Mutating a nanobody against a response regulator receiver protein

The starting design is a 115-residue nanobody that sits against the end of a helix and nearby loops on its target, a response regulator receiver protein from Methanoregulaceae. All structures and changes in binding described here come from computation, not measurement.

Target sequence: MRPPLKIFYMEDDSQLADLLDCRLKKLGYDVCGHADNAGAAVDGIRTSEPDIALLDIELQGRNEGIAVGDYLLNNTDIPFVYMTGHDESEILEQARRTVPDGFLLKPFDERQLRVAVEMAMRKD

Starting nanobody: EVQLVESGGGLVQTGDSLRLSCAASGSTSGIDIMAWFRQAPGKQRELVARVSDKGRKKYADFAKVRFTISRDTAKQTVYLQMSSLRPEDTAVYYCAVRRRGTWYWGQGTQVTVSS

Computed backbone of the complex, before any changes:
């Protein structure tokens, strides 16, 4: 078994961020960074070079997570998974155009989180 | 500079197949991503598929079942095999490559799928 997967996450709700951080560490992942806004996320991802990113779609405003997904699509080979609390079709269609490696509907448990990460890391 | 030469577009019928190809020439060392994008009239340009120099492939949802991207590293050529074409696939298809952080784009080739 080699080093654990390095995960970066973006979440602006501090209670949800603490919970997510704890769950990722309990699952054996290496949380290499996190941010609560798109600009900090891009900078943090560049610096920490994660294996996978978890992006909350809806930050402070609307769709800021999608901008980070677009950055990852165009500038990296890093898999990413969106986290979302709503099933709004227009927002999800915008997110889909960034070709994410999965979606997690909030609230989610440890099993759903692990499966999403494992599926996003699959090569085809 | 990288030059991209695209081929394989055209007019086809619903259900047909097409193979697009794009050869990169010039300063091709350091190409880490080769990709196909498309843009239909009045729509935003969208990724169809991409493949990295490590072989990792990524497909838009509409392309996952019907399209296959492949890369010939010896020829620095990227292919898009499109099957079961539908009128909704009508668009200009653009070859793109990323070399050392910079994207280079082809002129685009028209694919038109008639009913």
């Amino acid at each position: 078994m080699r080093p654990p997967l390095k995960i970066f996450y973006m979440e602006d709700d501090s209670q949800l961020a603490d919970l997510l951080d704890c769950r990722l560490k309990k699952l054996g992942y290496d949380v290499c960074g996190h941010a609560d806004n798109a600009g900090a996320a891009v900078d943090g991802i560049r610096t920490s070079e994660p294996d996978i990113a978890l992006l909350d779609i809806e930050l402070q405003g609307r769709n800021e997570g999608i901008a980070v997904g677009d950055y990852l699509l165009n500038n990296t080979d890093i898999p990413f998974v969106y986290m979302t609390g709503h099933d709004e079709s227009e927002i999800l269609e915008q997110a889909r155009r960034t070709v994410p490696d999965g979606f997690l509907l909030k609230p989610f448990d440890e099993r759903q989180l692990r499966v999403a990460v494992e599926m996003a890391m699959r090569k085809d | 500079e990288v030059q991209l030469v695209e081929s394989g577009g055209g007019l086809v019928q619903t259900g047909d197949s097409l193979r697009l190809s794009c050869a990169a020439s010039g300063s091709t060392s350091g190409i880490d991503i080769m990709a196909w994008f498309r843009q239909a009239p009045g729509k935003q340009r969208e990724l169809v598929a991409r493949v990295s120099d490590k072989g990792r492939k990524k497909y838009a949802d509409f392309a996952k079942v019907r399209f296959t991207i492949s890369r010939d590293t010896a020829k620095q050529t990227v292919y898009l095999q499109m099957s079961s074409l539908r009128p909704e696939d009508t668009a200009v298809y653009y070859c793109a490559v990323r070399r050392r952080g910079t994207w280079y784009w082809g002129q685009g080739t028209q694919v038109t799928v008639s009913s």

Residues are numbered sequentially along each chain, not by an antibody scheme. In the nanobody's CDR2 loop, R50, S52 and R56 gather around target D77. R50 also hydrogen-bonds to the backbone of target L73 and T76, while K58 reaches target V99 and D101. In CDR3, R98 and W103 hydrogen-bond to the backbone of target N75 and N74, respectively. From the framework, L47 rests on target V99 and D61 pairs with target R96. Each mutant is compared with its parent, the best design up to that point.

What does G to F at position 101 in CDR3 do?

Prediction: Binding is expected to diminish. The glycine has no steady contact with the target, and the phenylalanine mutant cannot be placed reliably, so contacts do not explain the loss. The starting design remains the parent.

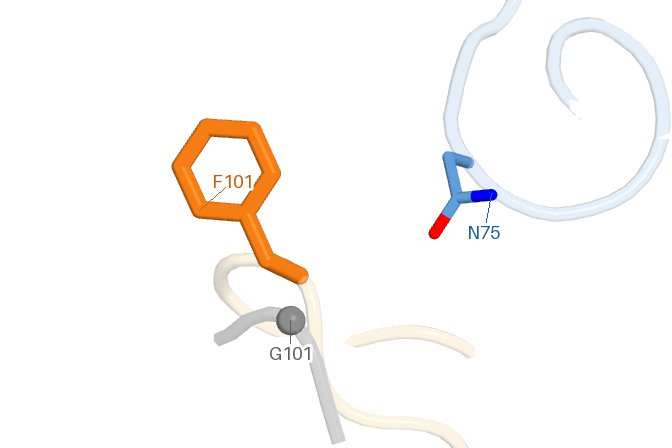
G to F at position 101 near target N75, with the old side chain in gray, the new in orange and the target in blue. These views use one predicted model apiece and draw its polar contacts as dashes; only those that persist from model to model count as bonds in the text.

What about D to N at position 32 in CDR1, with Y to V at position 59 in CDR2?

Prediction: The pair is computed to be favorable, and this mutant becomes the parent. Position 32 has no lasting target contact either way, and position 59 still only grazes target V99. Elsewhere, nanobody R98 gains a hydrogen bond to target N75. The benefit may be indirect, and neither mutation can be credited alone.

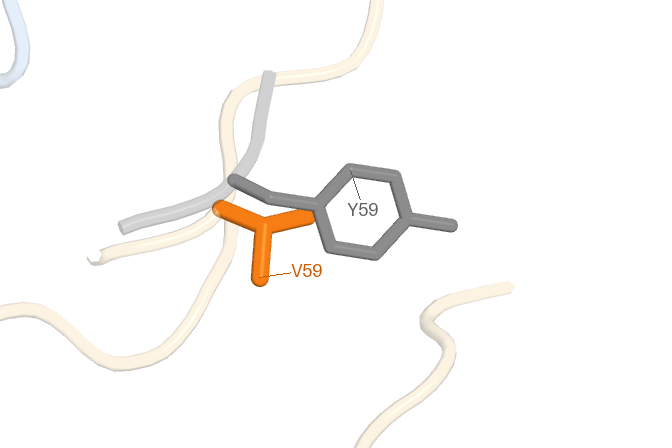
Y to V at position 59, with no target residue near enough to draw.

How does R to V at position 56 in CDR2 fare?

Prediction: Predicted affinity rises sharply, and the valine is carried forward. The arginine forms salt bridges with target D77 and D101 and lies against D77 and P79. Valine keeps only the packing against D77. Meanwhile, nanobody K58 gains contact with target L73, and R98 loses its packing against target N75. Perhaps a compact, neutral side chain relieves crowding of positive charge near nanobody R50 and K58, outweighing the lost salt bridges.

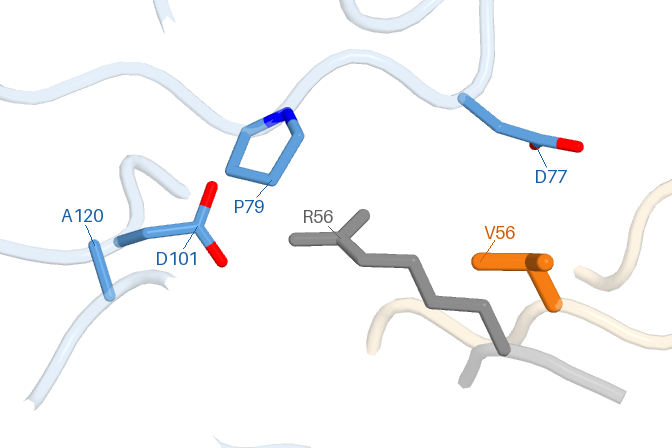
R to V at position 56, with target D77, P79 and D101.

What follows from R to S at position 98 in CDR3?

Prediction: The mutation is computed to be strongly unfavorable and is dropped. The arginine lies along target N74, hydrogen-bonding to its backbone and to N75. The mutant has no dependable modelled position, but serine is probably too short to do the same work.

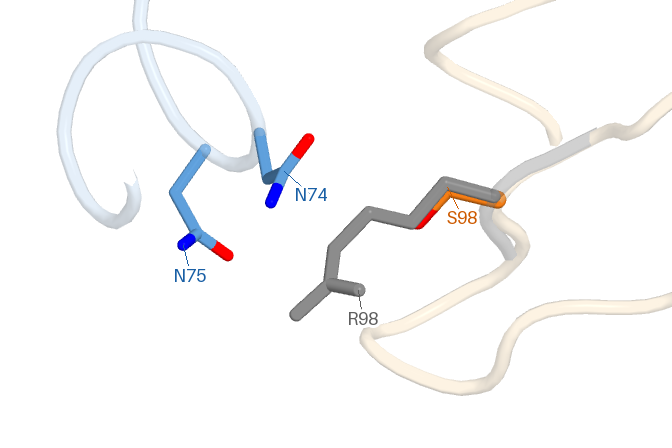
R to S at position 98, overlaid on the parent's pose beside target N74 and N75.

What happens with N to P at position 32 and G to E at position 101?

Prediction: Together they are predicted to boost binding, and both pass into the new parent. Where glycine had no steady partner, E101 makes a salt bridge with target R46, hydrogen-bonds to Y71 and packs against N75. Proline gives up the asparagine's faint touch on target N74 and N75, while nanobody I33 gains packing against target N75, and R50 against target L73. An acid meeting a target arginine is a plausible source of the gain, though the proline may contribute.

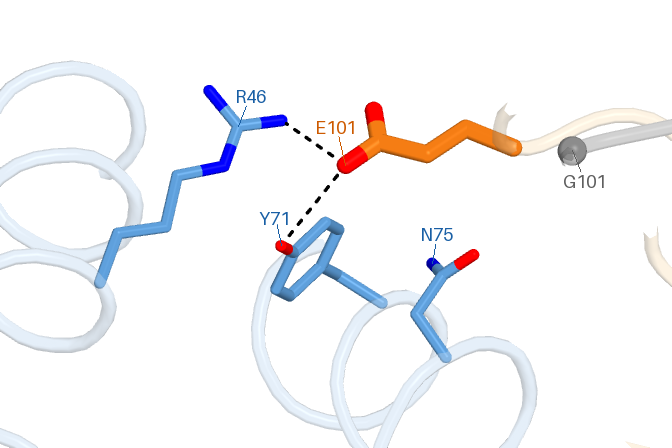
G to E at position 101, with target R46, Y71 and N75.

And V to P at position 59 with E to A at position 101?

Prediction: Predicted affinity falls steeply, so the parent stays. Alanine merely brushes target N75 and has no carboxylate to offer target R46 or Y71. Position 59 remains marginal to target V99, although proline could also disturb the nanobody's backbone.

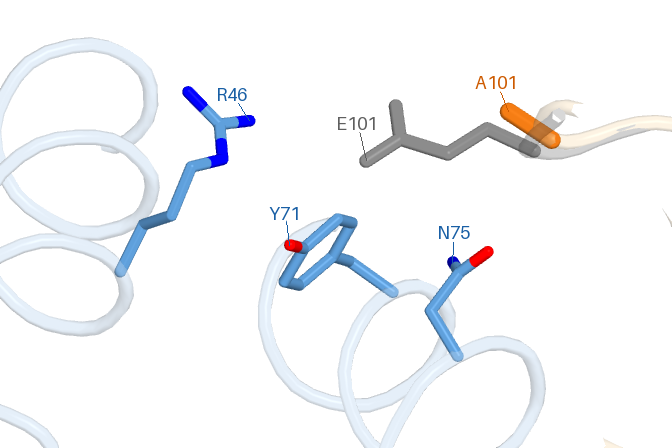
E to A at position 101, with target R46, Y71 and N75.

How does the design respond to S to N at position 52 in CDR2 and E to F at position 101?

Prediction: Binding is predicted to diminish greatly, and neither mutation is kept. They replace the serine that hydrogen-bonds to target D77 and the glutamate that pairs with target R46. No reliable complex emerges, and either change could be responsible.

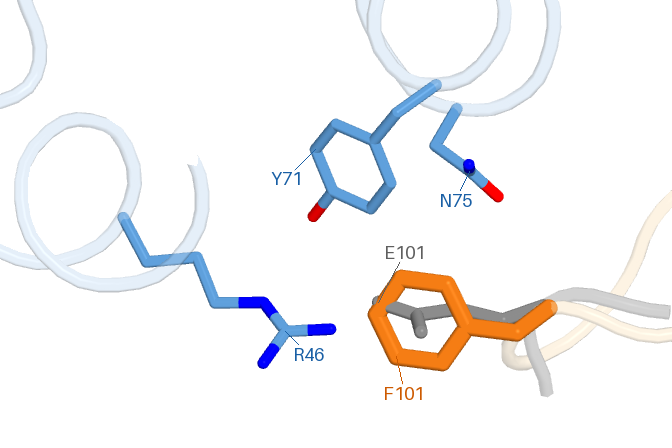
E to F at position 101, overlaid on the parent's pose near target R46, Y71 and N75.

What comes of I to L at position 33 in CDR1 with R to Q at position 98?

Prediction: This combination is computed to be unfavorable and is set aside. Glutamine preserves the hydrogen bonds to target N74 and N75 but not the packing against N74. Leucine touches target N74 but loses N75, and nanobody R50 loses its packing against target L73. This suggests that close fit matters alongside hydrogen bonding.

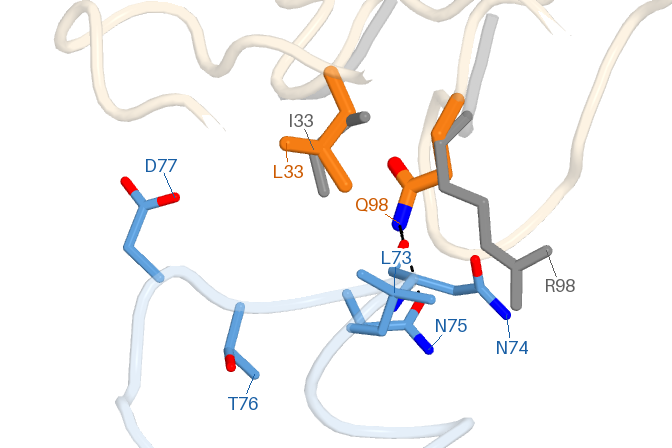
I to L at position 33 and R to Q at position 98, with target L73 through D77.

What is the effect of R to S at position 50 and K to T at position 58, both in CDR2?

Prediction: Predicted affinity falls far below that of the parent, which is retained. The long, positive side chains form salt bridges with target D77 and D101 and reach the target's backbone. Short, neutral ones probably cannot replace them, though the mutant's placement is too uncertain to show this.

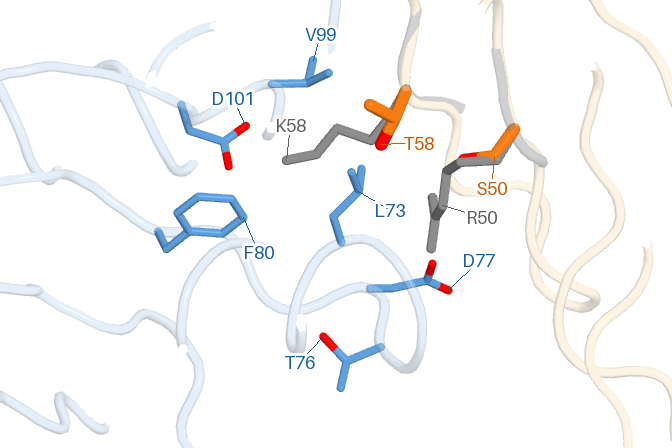
R to S at position 50 and K to T at position 58, overlaid on the parent's pose with target L73, D77, V99 and D101.

What if I to L at position 33 comes with R to K at position 98?

Prediction: The pair is predicted to diminish binding and is not adopted. Lysine keeps the charge and the hydrogen bond to target N75 but loses hold of N74. Leucine again loses target N75, and nanobody E101 loses its bonds to target R46 and Y71. Positive charge alone does not seem to reproduce arginine's contacts.

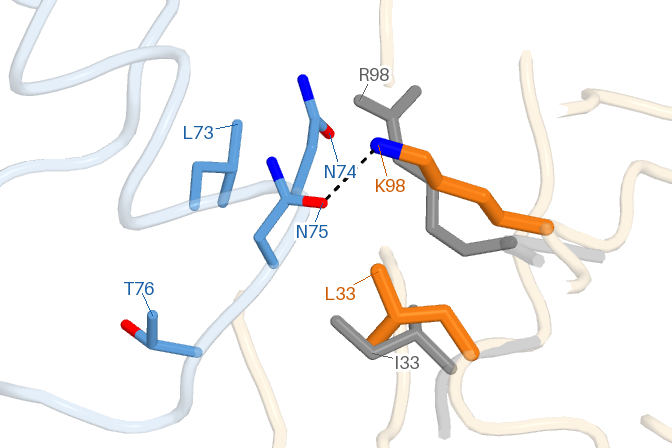
I to L at position 33 and R to K at position 98, with target L73 through T76.

What does S to L at position 52 do?

Prediction: It is computed to be highly unfavorable, so serine stays. Leucine has no hydroxyl for the hydrogen bond to target D77, and its bulk may crowd this polar spot. The mutant yields no trustworthy bound structure.

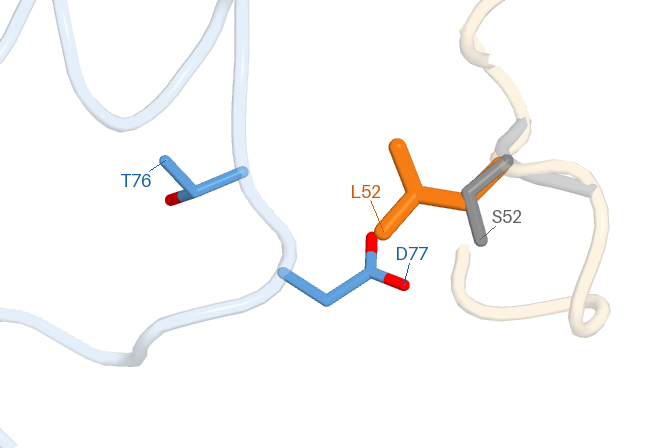
S to L at position 52, overlaid on the parent's pose beside target T76 and D77.

How about S to N at position 52 with R to E at position 98?

Prediction: Predicted affinity falls heavily, and the parent stands. The mutant cannot be positioned with confidence. Asparagine may fit poorly against target D77, and glutamate cannot donate hydrogen bonds to target N74 and N75 as arginine can, but their effects are not separated.

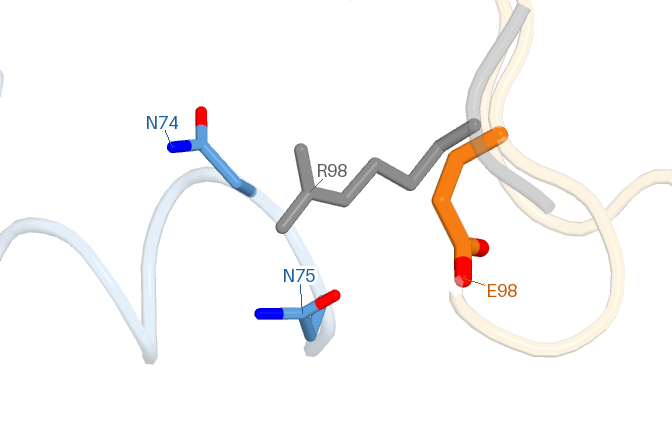
R to E at position 98, overlaid on the parent's pose with target N74 and N75.

What happens in CDR3 with R to T at position 98 and W to H at position 103?

Prediction: Modelled binding diminishes, and both are discarded. Threonine keeps the hydrogen bond to the backbone of target N74 but loses the packing there and the bond to N75. Histidine rests on target N74 as tryptophan did, and nanobody E101 gains packing against target Y71, apparently too little to compensate.

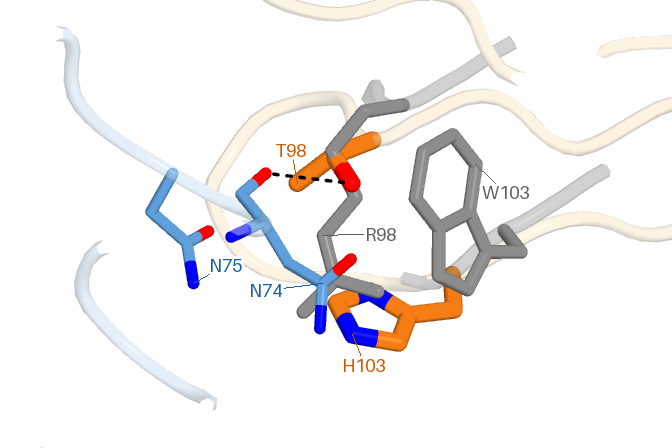
R to T at position 98 and W to H at position 103, with target N74 and N75.

How does S to T at position 52 compare with the parent?

Prediction: It is predicted to diminish binding severely and is rejected. Threonine presses against target D77 instead of hydrogen-bonding to it. Nanobody R50 also loses its salt bridge with target D77, and E101 its hydrogen bond to target Y71. An added methyl group seems enough to upset this polar network.

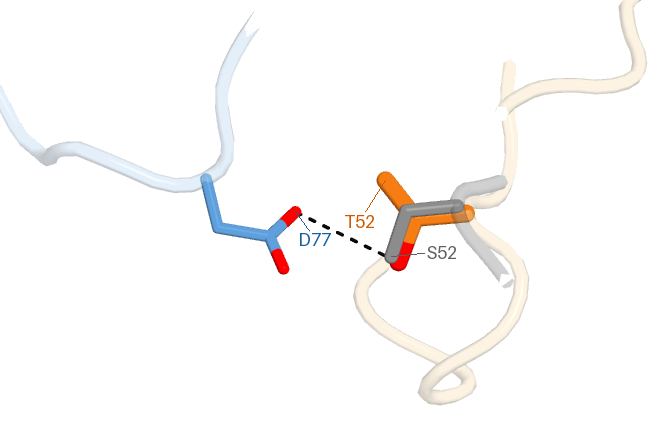
S to T at position 52, with target D77.

What about K to I at position 57 in CDR2?

Prediction: Predicted affinity is essentially unchanged, and the parent keeps its lysine. Neither side chain engages the target steadily, which probably explains the indifference.

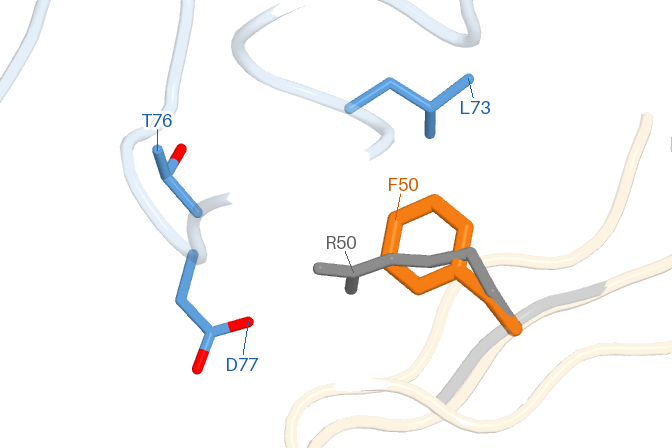
K to I at position 57, with no target residue within drawing range.

What results from V to R at position 56 with E to F at position 101?

Prediction: The pair is computed to be unfavorable, leaving the parent in place. Arginine packs against target D77 and P79, hydrogen-bonds to the D77 backbone and forms a salt bridge with target D101. Phenylalanine lies against target Y71 and N75 but forfeits glutamate's polar bonds to R46 and Y71. Either mutation may carry a cost, despite the arginine's added contacts.

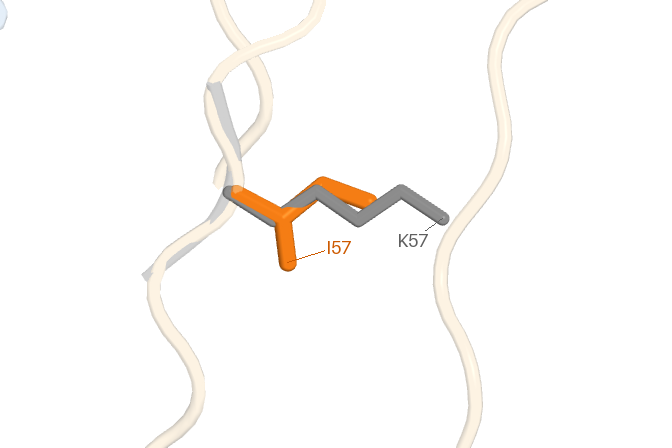

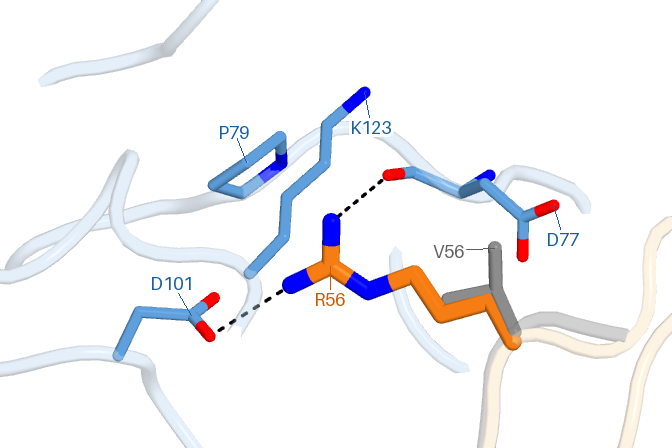

And V to R at position 56 with E to G at position 101?

Prediction: Predicted affinity falls, and neither reversion is kept. Here arginine only packs against target D77, as valine does, while glycine scarcely reaches target N75 and loses R46 and Y71. The missing glutamate contacts are a likely cause, though the arginine may share the blame.

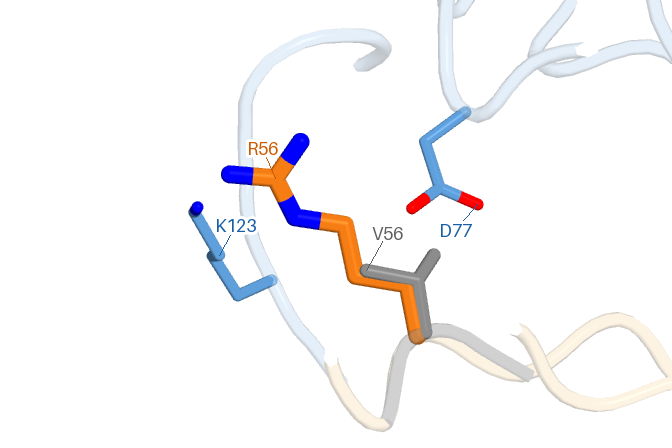
V to R at position 56, with target D77 and K123.

What do I to A at position 33 and R to A at position 50 do together?

Prediction: They are computed to be very unfavorable and are not carried forward. No credible binding arrangement is found. Alanines presumably cannot supply isoleucine's packing against target N74 and N75 or arginine's bonds to target L73, T76 and D77.

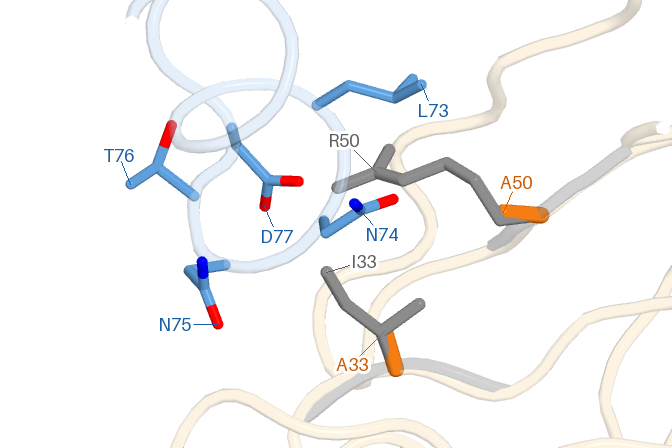
I to A at position 33 and R to A at position 50, overlaid on the parent's pose with target L73 through D77.

The best design overall carries D to P at position 32, R to V at position 56, Y to V at position 59 and G to E at position 101. Its predicted binding is far stronger than the starting design's, and its interface is modelled with confidence.

Final nanobody: EVQLVESGGGLVQTGDSLRLSCAASGSTSGIPIMAWFRQAPGKQRELVARVSDKGVKKVADFAKVRFTISRDTAKQTVYLQMSSLRPEDTAVYYCAVRRRETWYWGQGTQVTVSS

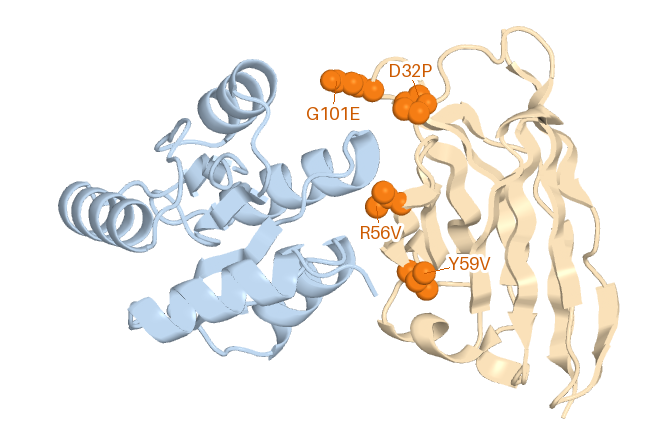
The final complex, with the target in pale blue, the nanobody in pale orange and side chains that differ from the start as orange spheres.

The predictions favor a binder that meets the target's stretch from L73 to D77 with closely fitted side chains and matches the charges on either side. In CDR2, that means long, positive residues at positions 50 and 58 for target D77 and D101, a small serine at 52 to hydrogen-bond to D77, and valine over arginine at 56. Around target N74 and N75, they favor arginine at 98, supported by packing from nanobody I33 and W103, and glutamate at 101 to reach target R46 and Y71. Single mutations support the choices at 52, 56 and 98, while the others rest on paired mutations and modelled contacts.

Nanobody positions 32, 57 and 59 contribute little direct contact. The predictions argue against enlarging S52, replacing R98, restoring arginine at 56, shortening R50 and K58, or removing the acid at position 101.